Shaping a nanobody against a HypC-family chaperone

The target was a HypC/HybG/HupF family hydrogenase formation chaperone from the Terrabacteria group: MCLGIPAMVIEKGDNNSAIVSVQDIKQKISIALVDVNIGDWVLVHAGFAINKLEEADAQETLQILKELEIL

The starting binder was a 125-residue nanobody: QVQLVESGGGLVQAGGSLRLSCAASGRTEGILNIGWFRQAPGKEREFVAAIASIDGIKYYADSVKGRFTISRDNAKNTVYLQMNSLKPEDTAVYYCAALKSLGGYGYYYDNEMYWGQGTQVTVSS

Predicted complex (target, then binder):
Amino acid sequence: MCLGIPAMVIEKGDNNSAIVSVQDIKQKISIALVDVNIGDWVLVHAGFAINKLEEADAQETLQILKELEIL
Amino acid sequence: QVQLVESGGGLVQAGGSLRLSCAASGRTEGILNIGWFRQAPGKEREFVAAIASIDGIKYYADSVKGRFTISRDNAKNTVYLQMNSLKPEDTAVYYCAALKSLGGYGYYYDNEMYWGQGTQVTVSS
């Protein structure tokens, strides 16, 4: 079961924040739960990065979400 | 737009308990999560716990798991942090924080973090 939406970290900020991108849509989230670098893929739930993902897994998950018309 | 007011801080002996409250008011629609950070003197502010607004899933820093419990009273727009088995290392100013979606168009969603003014917790040995 997919708890969140995959996104790529494109910028890190202060107070454990980061900017992530999915399909060119950017948003600020919290990275307080996971240790991430720019270019990493993460699952995002409720404004938190909750897991790191390999890129292949992120792309597979995004494709599934698109097929389910969630994205 | 969102005001967060903490209460319940104080001085307590190691092994004791405190309960913090955070009352949220103002334009609270769109809050993604609400919870707690803390800052000890000379250290960076660190995450403690949060609760997701949409499904109530709770997140904790490893250092507090099993000792702290976050909870929510939706009728009062209030989030609580029950702190048990307190240690001197828990001494800090505790801040309520909320991440709110401000919405967005096209290629950017505006999310904004709102902070309370903090409440001091001091745990004596």

We number residues sequentially along each chain, without an antibody scheme. Every complex here was modelled, and every binding outcome is a prediction drawn from those models.

The site had two parts. On one side, the nanobody's CDR1, CDR2 and framework F47 gathered around target H45, A46, G47 and F48, and the nearby A32, L33 and I50. On the other, CDR3 ran alongside the target strand from I25 to K28, making backbone hydrogen bonds. All substitutions were in the binder, and each candidate was built from the current lead and compared with it.

Candidate 1. I54Q/N111D — predicted call: much worse. In CDR2, I54 had only grazed target H45, while in CDR3, N111 had rested against target K28 and hydrogen-bonded to its backbone. The variant had no reliable pose. Aspartate lacks asparagine's hydrogen-bond donor, which may have mattered, but we could not separate the two substitutions. The starting design stayed.

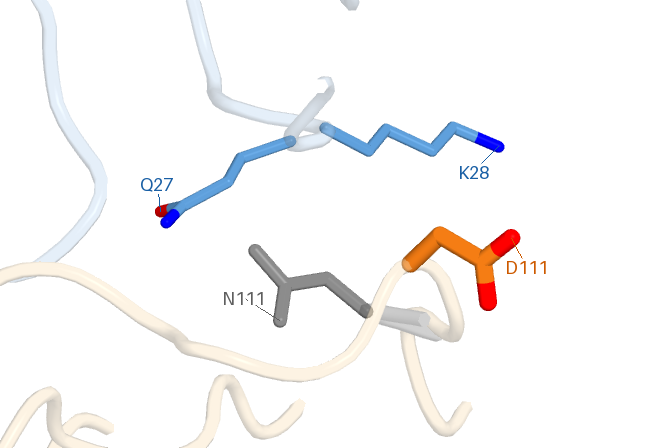
N111D beside target Q27 and K28, with the old side chain gray, the new one orange and target residues blue. Only one of the repeated predictions is pictured each time, with dashes for its possible hydrogen bonds; the text goes by what most predictions agree on, which may be fewer bonds.

Candidate 2. As for Y59K/Y108H, the binder ended up with far weaker predicted binding. Y59, in CDR2, had lain against target L33, H45, F48 and I50 and hydrogen-bonded to H45. Y108, in CDR3, had leaned on target K26. No convincing complex emerged. A charged lysine seems a poor stand-in for a ring on that largely nonpolar patch, though either substitution could have contributed.

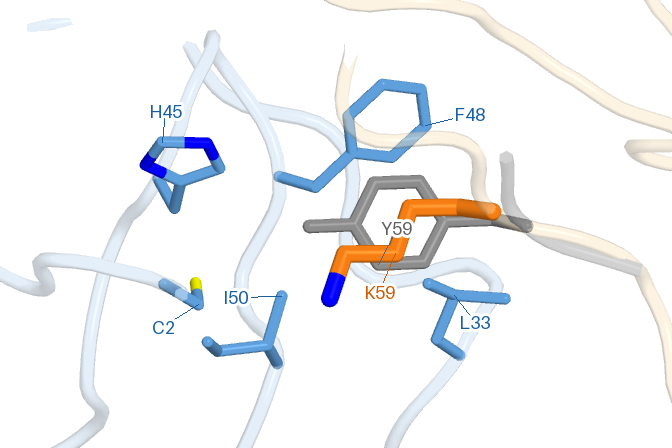
Y59K with target C2, L33, H45, F48 and I50.

Candidate 3. Probably, N33H left the binder holding the target more tightly. This CDR1 asparagine had hydrogen-bonded to the backbone of target A46 and touched F48. Histidine kept both interactions and also settled against G47. Glycine leaves the backbone exposed, so a small, flat, polar ring plausibly covered more of it without giving up the bond. This became the current lead.

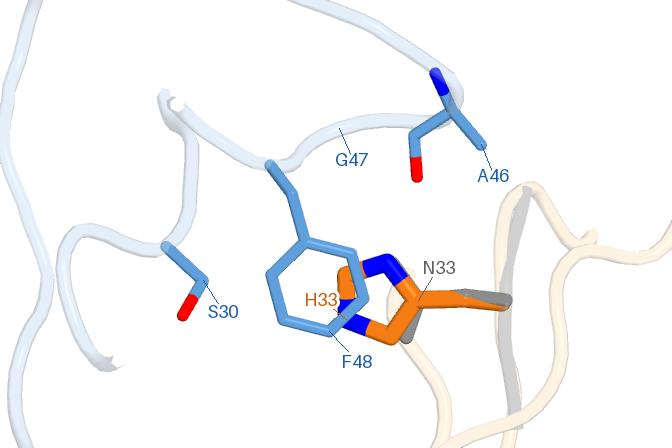
N33H with target S30, A46, G47 and F48.

Candidate 4. The L32N variant was predicted to be a weaker binder than the current lead. The CDR1 leucine had sat against target A46, whereas asparagine merely brushed A46 and G47. A salt bridge appeared between binder E112 and target K28, but it apparently did not make up for the lost nonpolar contact. L32 stayed.

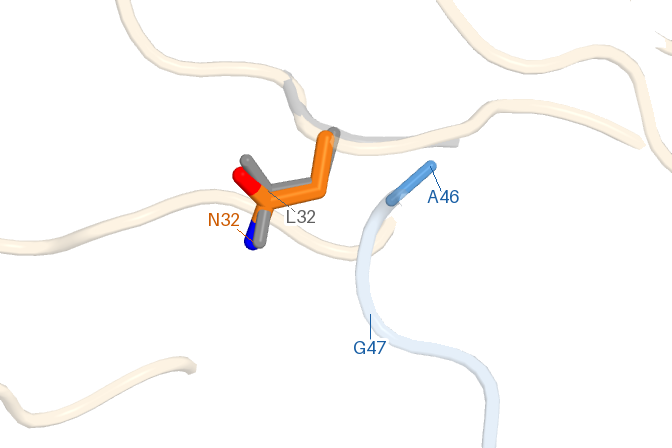
L32N with target A46 and G47.

Candidate 5. L99V — predicted call: much worse. L99, in CDR3, had reached target G47. Valine, one carbon shorter, made no consistent target contact, and binder N111 also stopped resting against target K28. Being hydrophobic was evidently not enough here, and the position seemed to need leucine's reach.

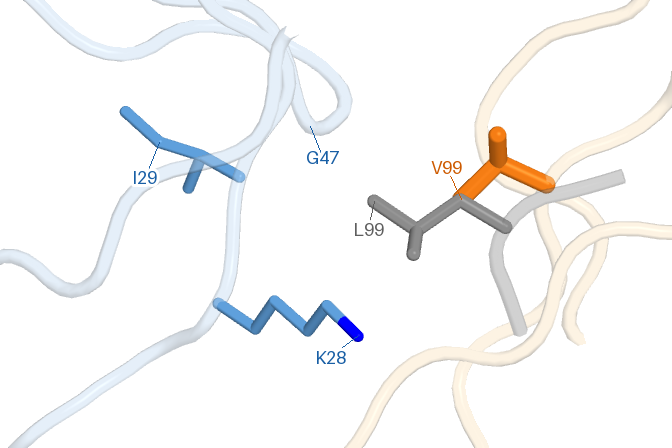
L99V with target K28, I29 and G47.

Candidate 6. As for A52V, the binder ended up binding about as well as before in the prediction. The CDR2 alanine had just skimmed target H45 and A46, and valine fitted against both. There seemed to be room for the extra bulk, but the closer contact brought no clear benefit, and A52 stayed.

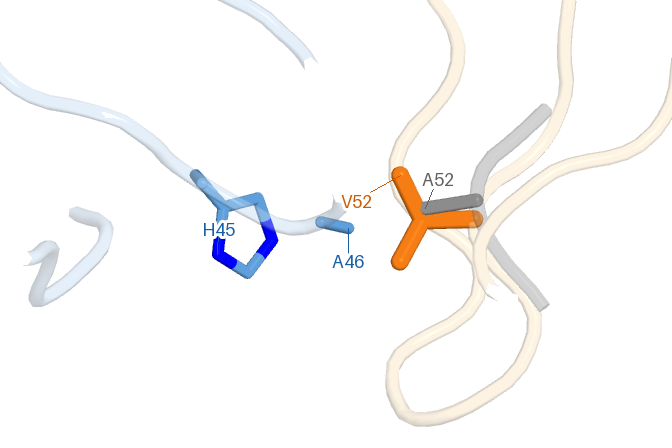
A52V with target H45 and A46.

Candidate 7. Probably, H33W left the binder holding the target less tightly. Tryptophan still covered target G47 and F48, and binder I57 picked up a contact with target C2, but the hydrogen bond to the A46 backbone was gone. The larger ring system likely could not put its donor where histidine had. H33 stayed.

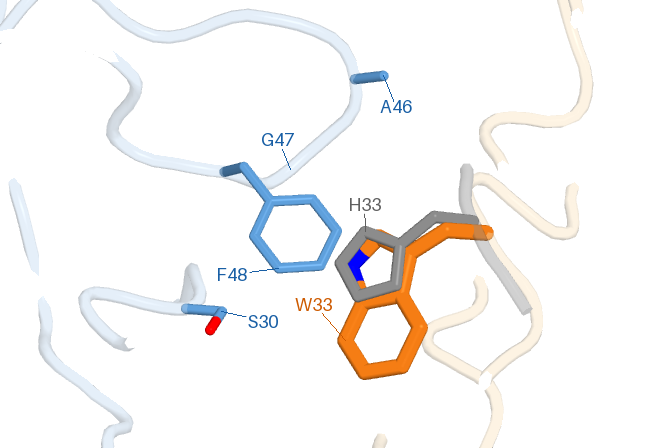
H33W with target S30, A46, G47 and F48.

Candidate 8. The H33V/Y108T variant was expected to be a far weaker binder than the current lead. It had no dependable pose. Valine cannot supply histidine's hydrogen bond to target A46, and threonine offers much less surface than tyrosine to target K26. Either loss, or both, could have been responsible.

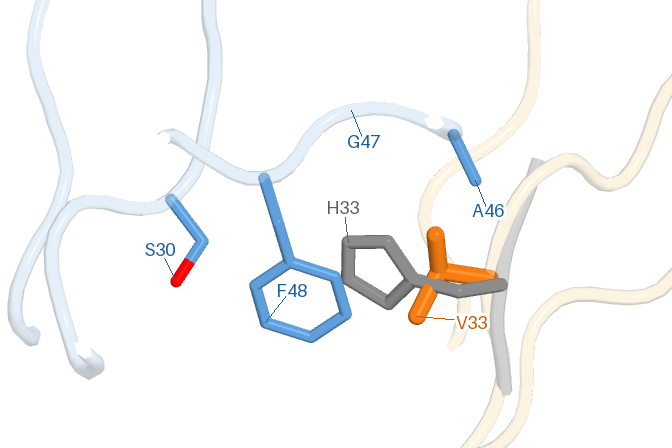
H33V, laid onto the earlier design's pose, with target S30, A46, G47 and F48.

Candidate 9. Y107D/Y109V — predicted call: better. Both CDR3 positions kept their backbone-to-backbone hydrogen bonds with target K26, which did not require tyrosine side chains. At 109, contact shifted from target I25 to Q27. Valine favors an extended strand, and aspartate might suit the nearby lysine, although no salt bridge was seen. Neither substitution could take the credit alone, and both entered the current lead alongside H33.

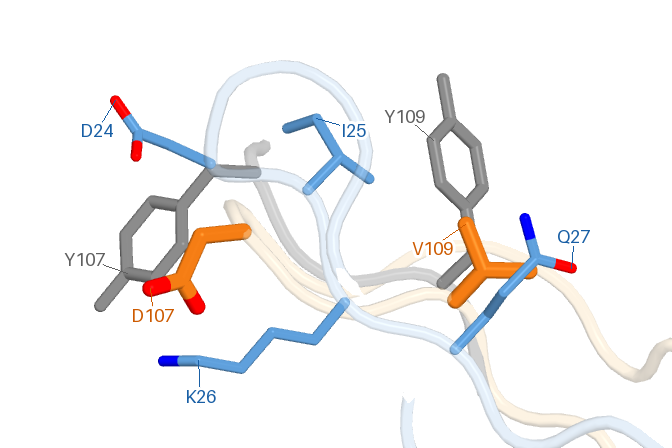
Y107D and Y109V with target D24, I25, K26 and Q27.

Candidate 10. As for Y59R, the binder ended up with weaker predicted binding. Arginine still touched target L33, F48 and I50 and still hydrogen-bonded to H45, but no longer lay against H45. Keeping the bond was therefore not sufficient. The flat, neutral ring probably fitted this patch better than a flexible, charged chain.

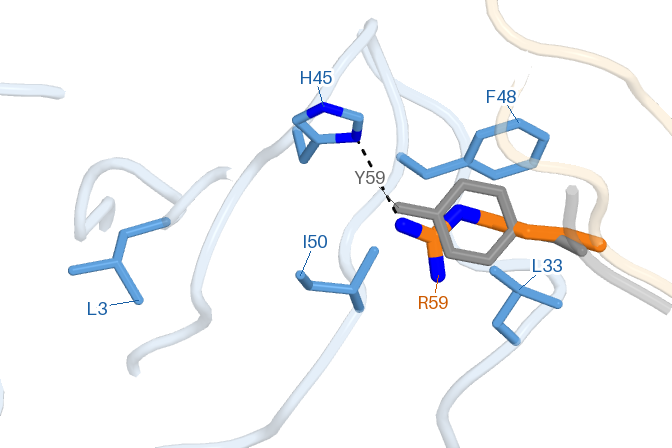
Y59R with target L3, L33, H45, F48 and I50.

Candidate 11. Probably, Y59M left the binder gripping the target less tightly. Methionine retained target L33 and F48 but lost I50 and both kinds of interaction with H45. Taken with arginine, this suggested that tyrosine was valuable for combining a broad face with a polar tip. Y59 stayed.

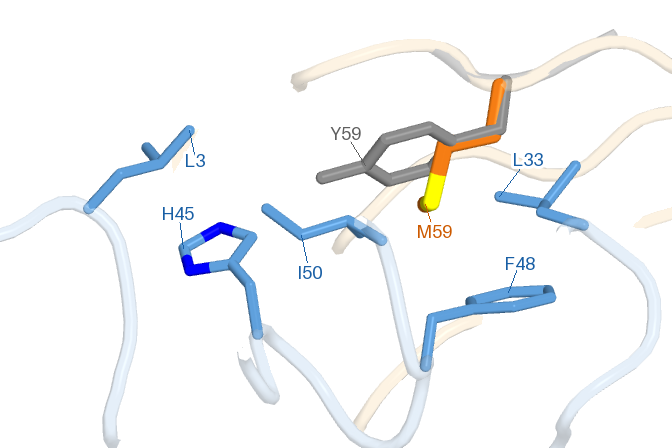
Y59M with target L3, L33, H45, F48 and I50.

Candidate 12. The H33Y variant was predicted to be a far weaker binder than the current lead. Tyrosine touched only target F48, giving up both G47 and the hydrogen bond to the A46 backbone. Its hydroxyl sits much farther out than histidine's nitrogens, so it probably overshot that partner.

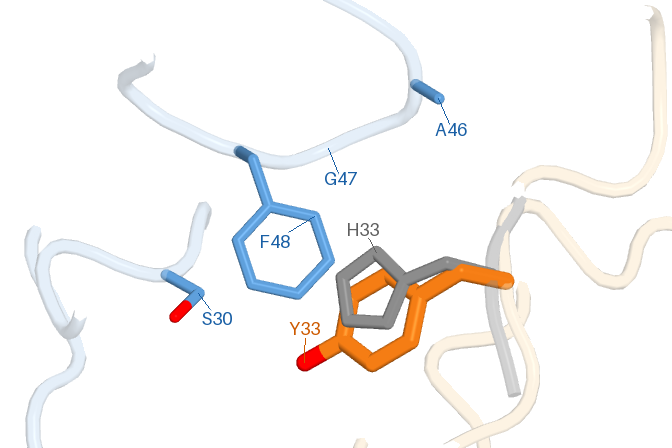
H33Y with target S30, A46, G47 and F48.

Candidate 13. L99A/N111H — predicted call: much worse. In the current lead, L99 met target G47, while N111 engaged K28 and now also hydrogen-bonded to Q27. The variant could not be placed with confidence. Since valine had already seemed too short at 99, alanine may have been enough to explain this, leaving histidine's effect unknown.

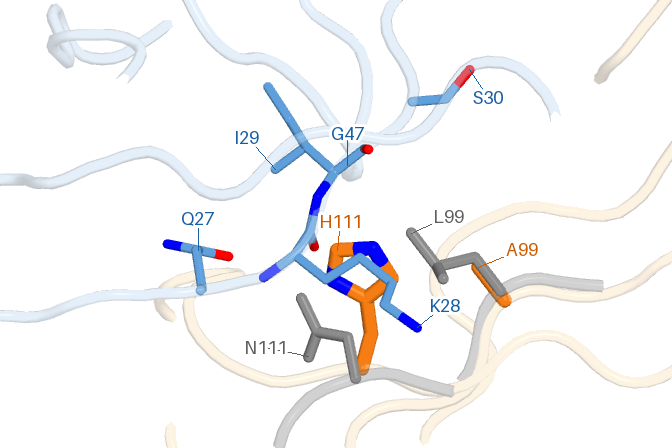
L99A and N111H, laid onto the earlier design's pose, with target Q27, K28, I29, S30 and G47.

Candidate 14. As for G106D, the binder ended up with about the same predicted binding. Glycine and aspartate alike made only glancing contact with target I25. This CDR3 position seemed peripheral enough to accept a charge without gaining from it, and G106 stayed.

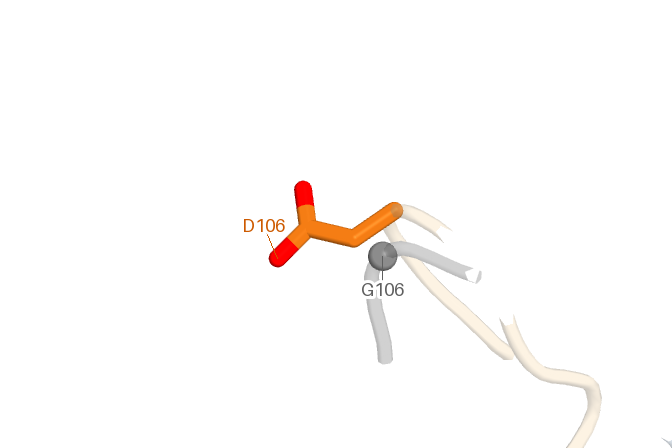
G106D, with no target residue near enough to be drawn.

Candidate 15. Probably, I54V/N111F left the binder holding the target far less tightly. Valine grazed target H45 much as isoleucine had. Phenylalanine leaned on Q27 but lost the hydrogen bonds to Q27 and the K28 backbone, along with contact against K28. Binder V109 also came away from target Q27, and framework W115 from target N15. The contacts pointed toward position 111, although it was not changed alone.

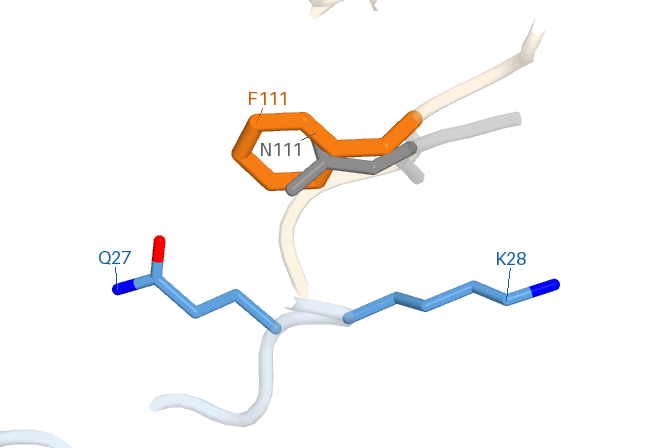
N111F with target Q27 and K28.

Candidate 16. The H33Y/V109Y variant was expected to be a far weaker binder than the current lead. No trustworthy pose remained to show what became of H33's contacts around target A46, or V109's with K26 and Q27. H33Y had been very costly by itself, so this said little about restoring tyrosine at 109.

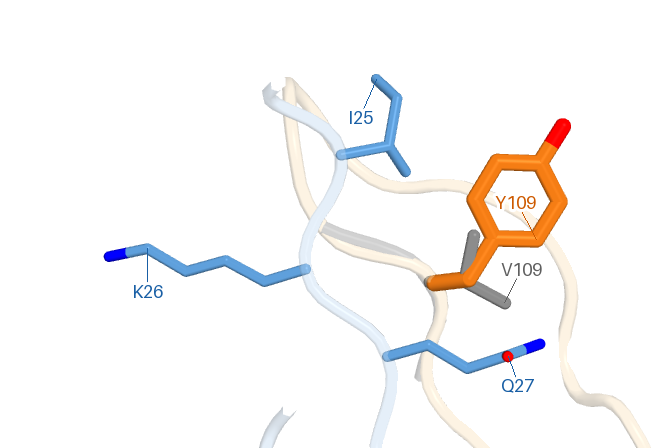
V109Y with target I25, K26 and Q27.

Candidate 17. H33W, this time alongside D107 and V109 — predicted call: worse. Tryptophan again covered target G47 and F48, and it now hydrogen-bonded to the backbone of G47 instead of A46. Meanwhile, target H45 lost its contact with binder I57 and its hydrogen bond with Y59. The bulkier ring may have nudged CDR2 out of place. In both backgrounds, tryptophan missed the bond to A46.

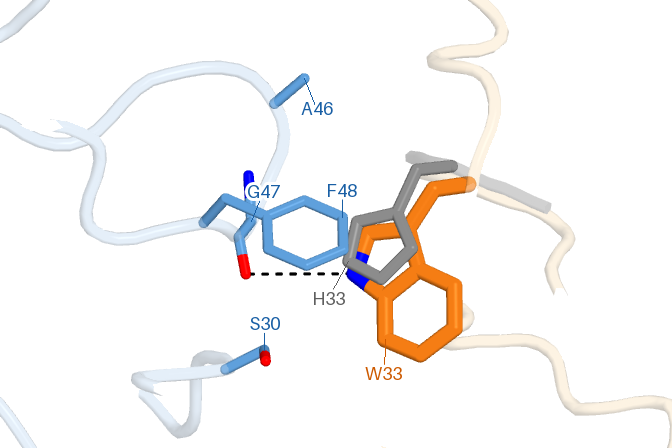
H33W with target S30, A46, G47 and F48.

Candidate 18. As for L32G/D107E, the binder ended up with far weaker predicted binding. In the current lead, L32 only brushed target A46 and G47, and D107 bonded to K26 through its backbone. The variant had no reliable pose, which those contacts did not readily explain. Glycine may have loosened CDR1, but the two substitutions were not separated.

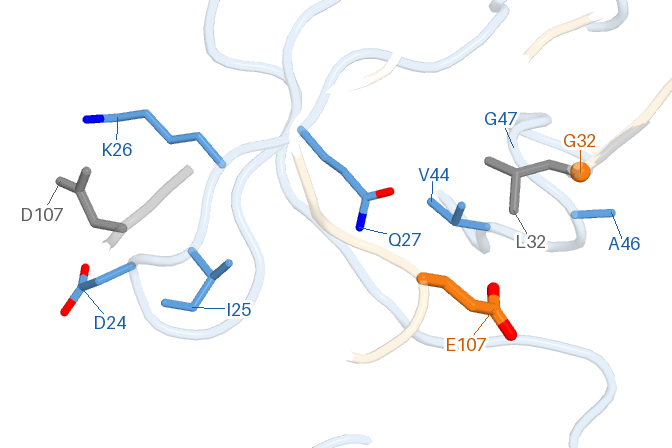
L32G and D107E, laid onto the earlier design's pose, with target D24, I25, K26, Q27, V44, A46 and G47.

The best design overall was candidate 9, which carried N33H/Y107D/Y109V. It was predicted to bind far better than the start, with moderate confidence in its modelled interface.

Its sequence was: QVQLVESGGGLVQAGGSLRLSCAASGRTEGILHIGWFRQAPGKEREFVAAIASIDGIKYYADSVKGRFTISRDNAKNTVYLQMNSLKPEDTAVYYCAALKSLGGYGDYVDNEMYWGQGTQVTVSS

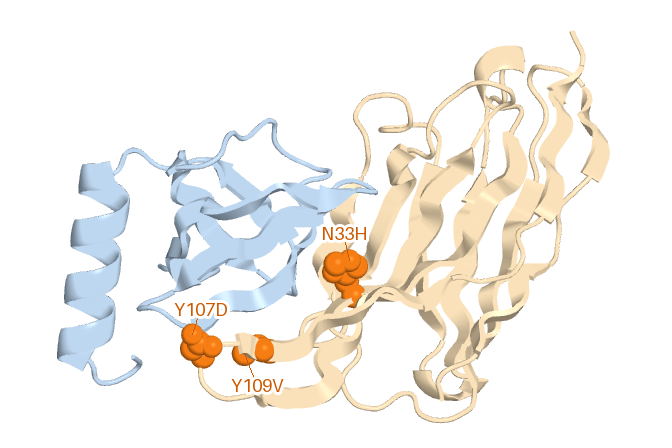
The whole final complex, with the target pale blue, the binder pale orange and the side chains that differ from the start as orange spheres.

So what did this target want from a binder? Around target H45 to F48, the predictions favored a close fit: a compact, polar ring at binder position 33 to bond with the A46 backbone and cover G47, tyrosine at 59 to span the nonpolar patch and bond with H45, and leucine at 99 to reach G47. Leucine also did better than asparagine at 32. Binder F47, A50, D55 and I57 supported this surface but were never varied.

Along the target strand, the predictions favored backbone pairing with K26, with aspartate at 107 and valine at 109 as a pair. They also supported keeping Y108 against K26 and the small amide of N111 against Q27 and K28, though those two were only ever changed together with other residues. Added bulk at 52 and a charge at 106 made little difference. What the predictions argued against was a larger ring at 33, a flexible chain at 59 and a shorter side chain at 99.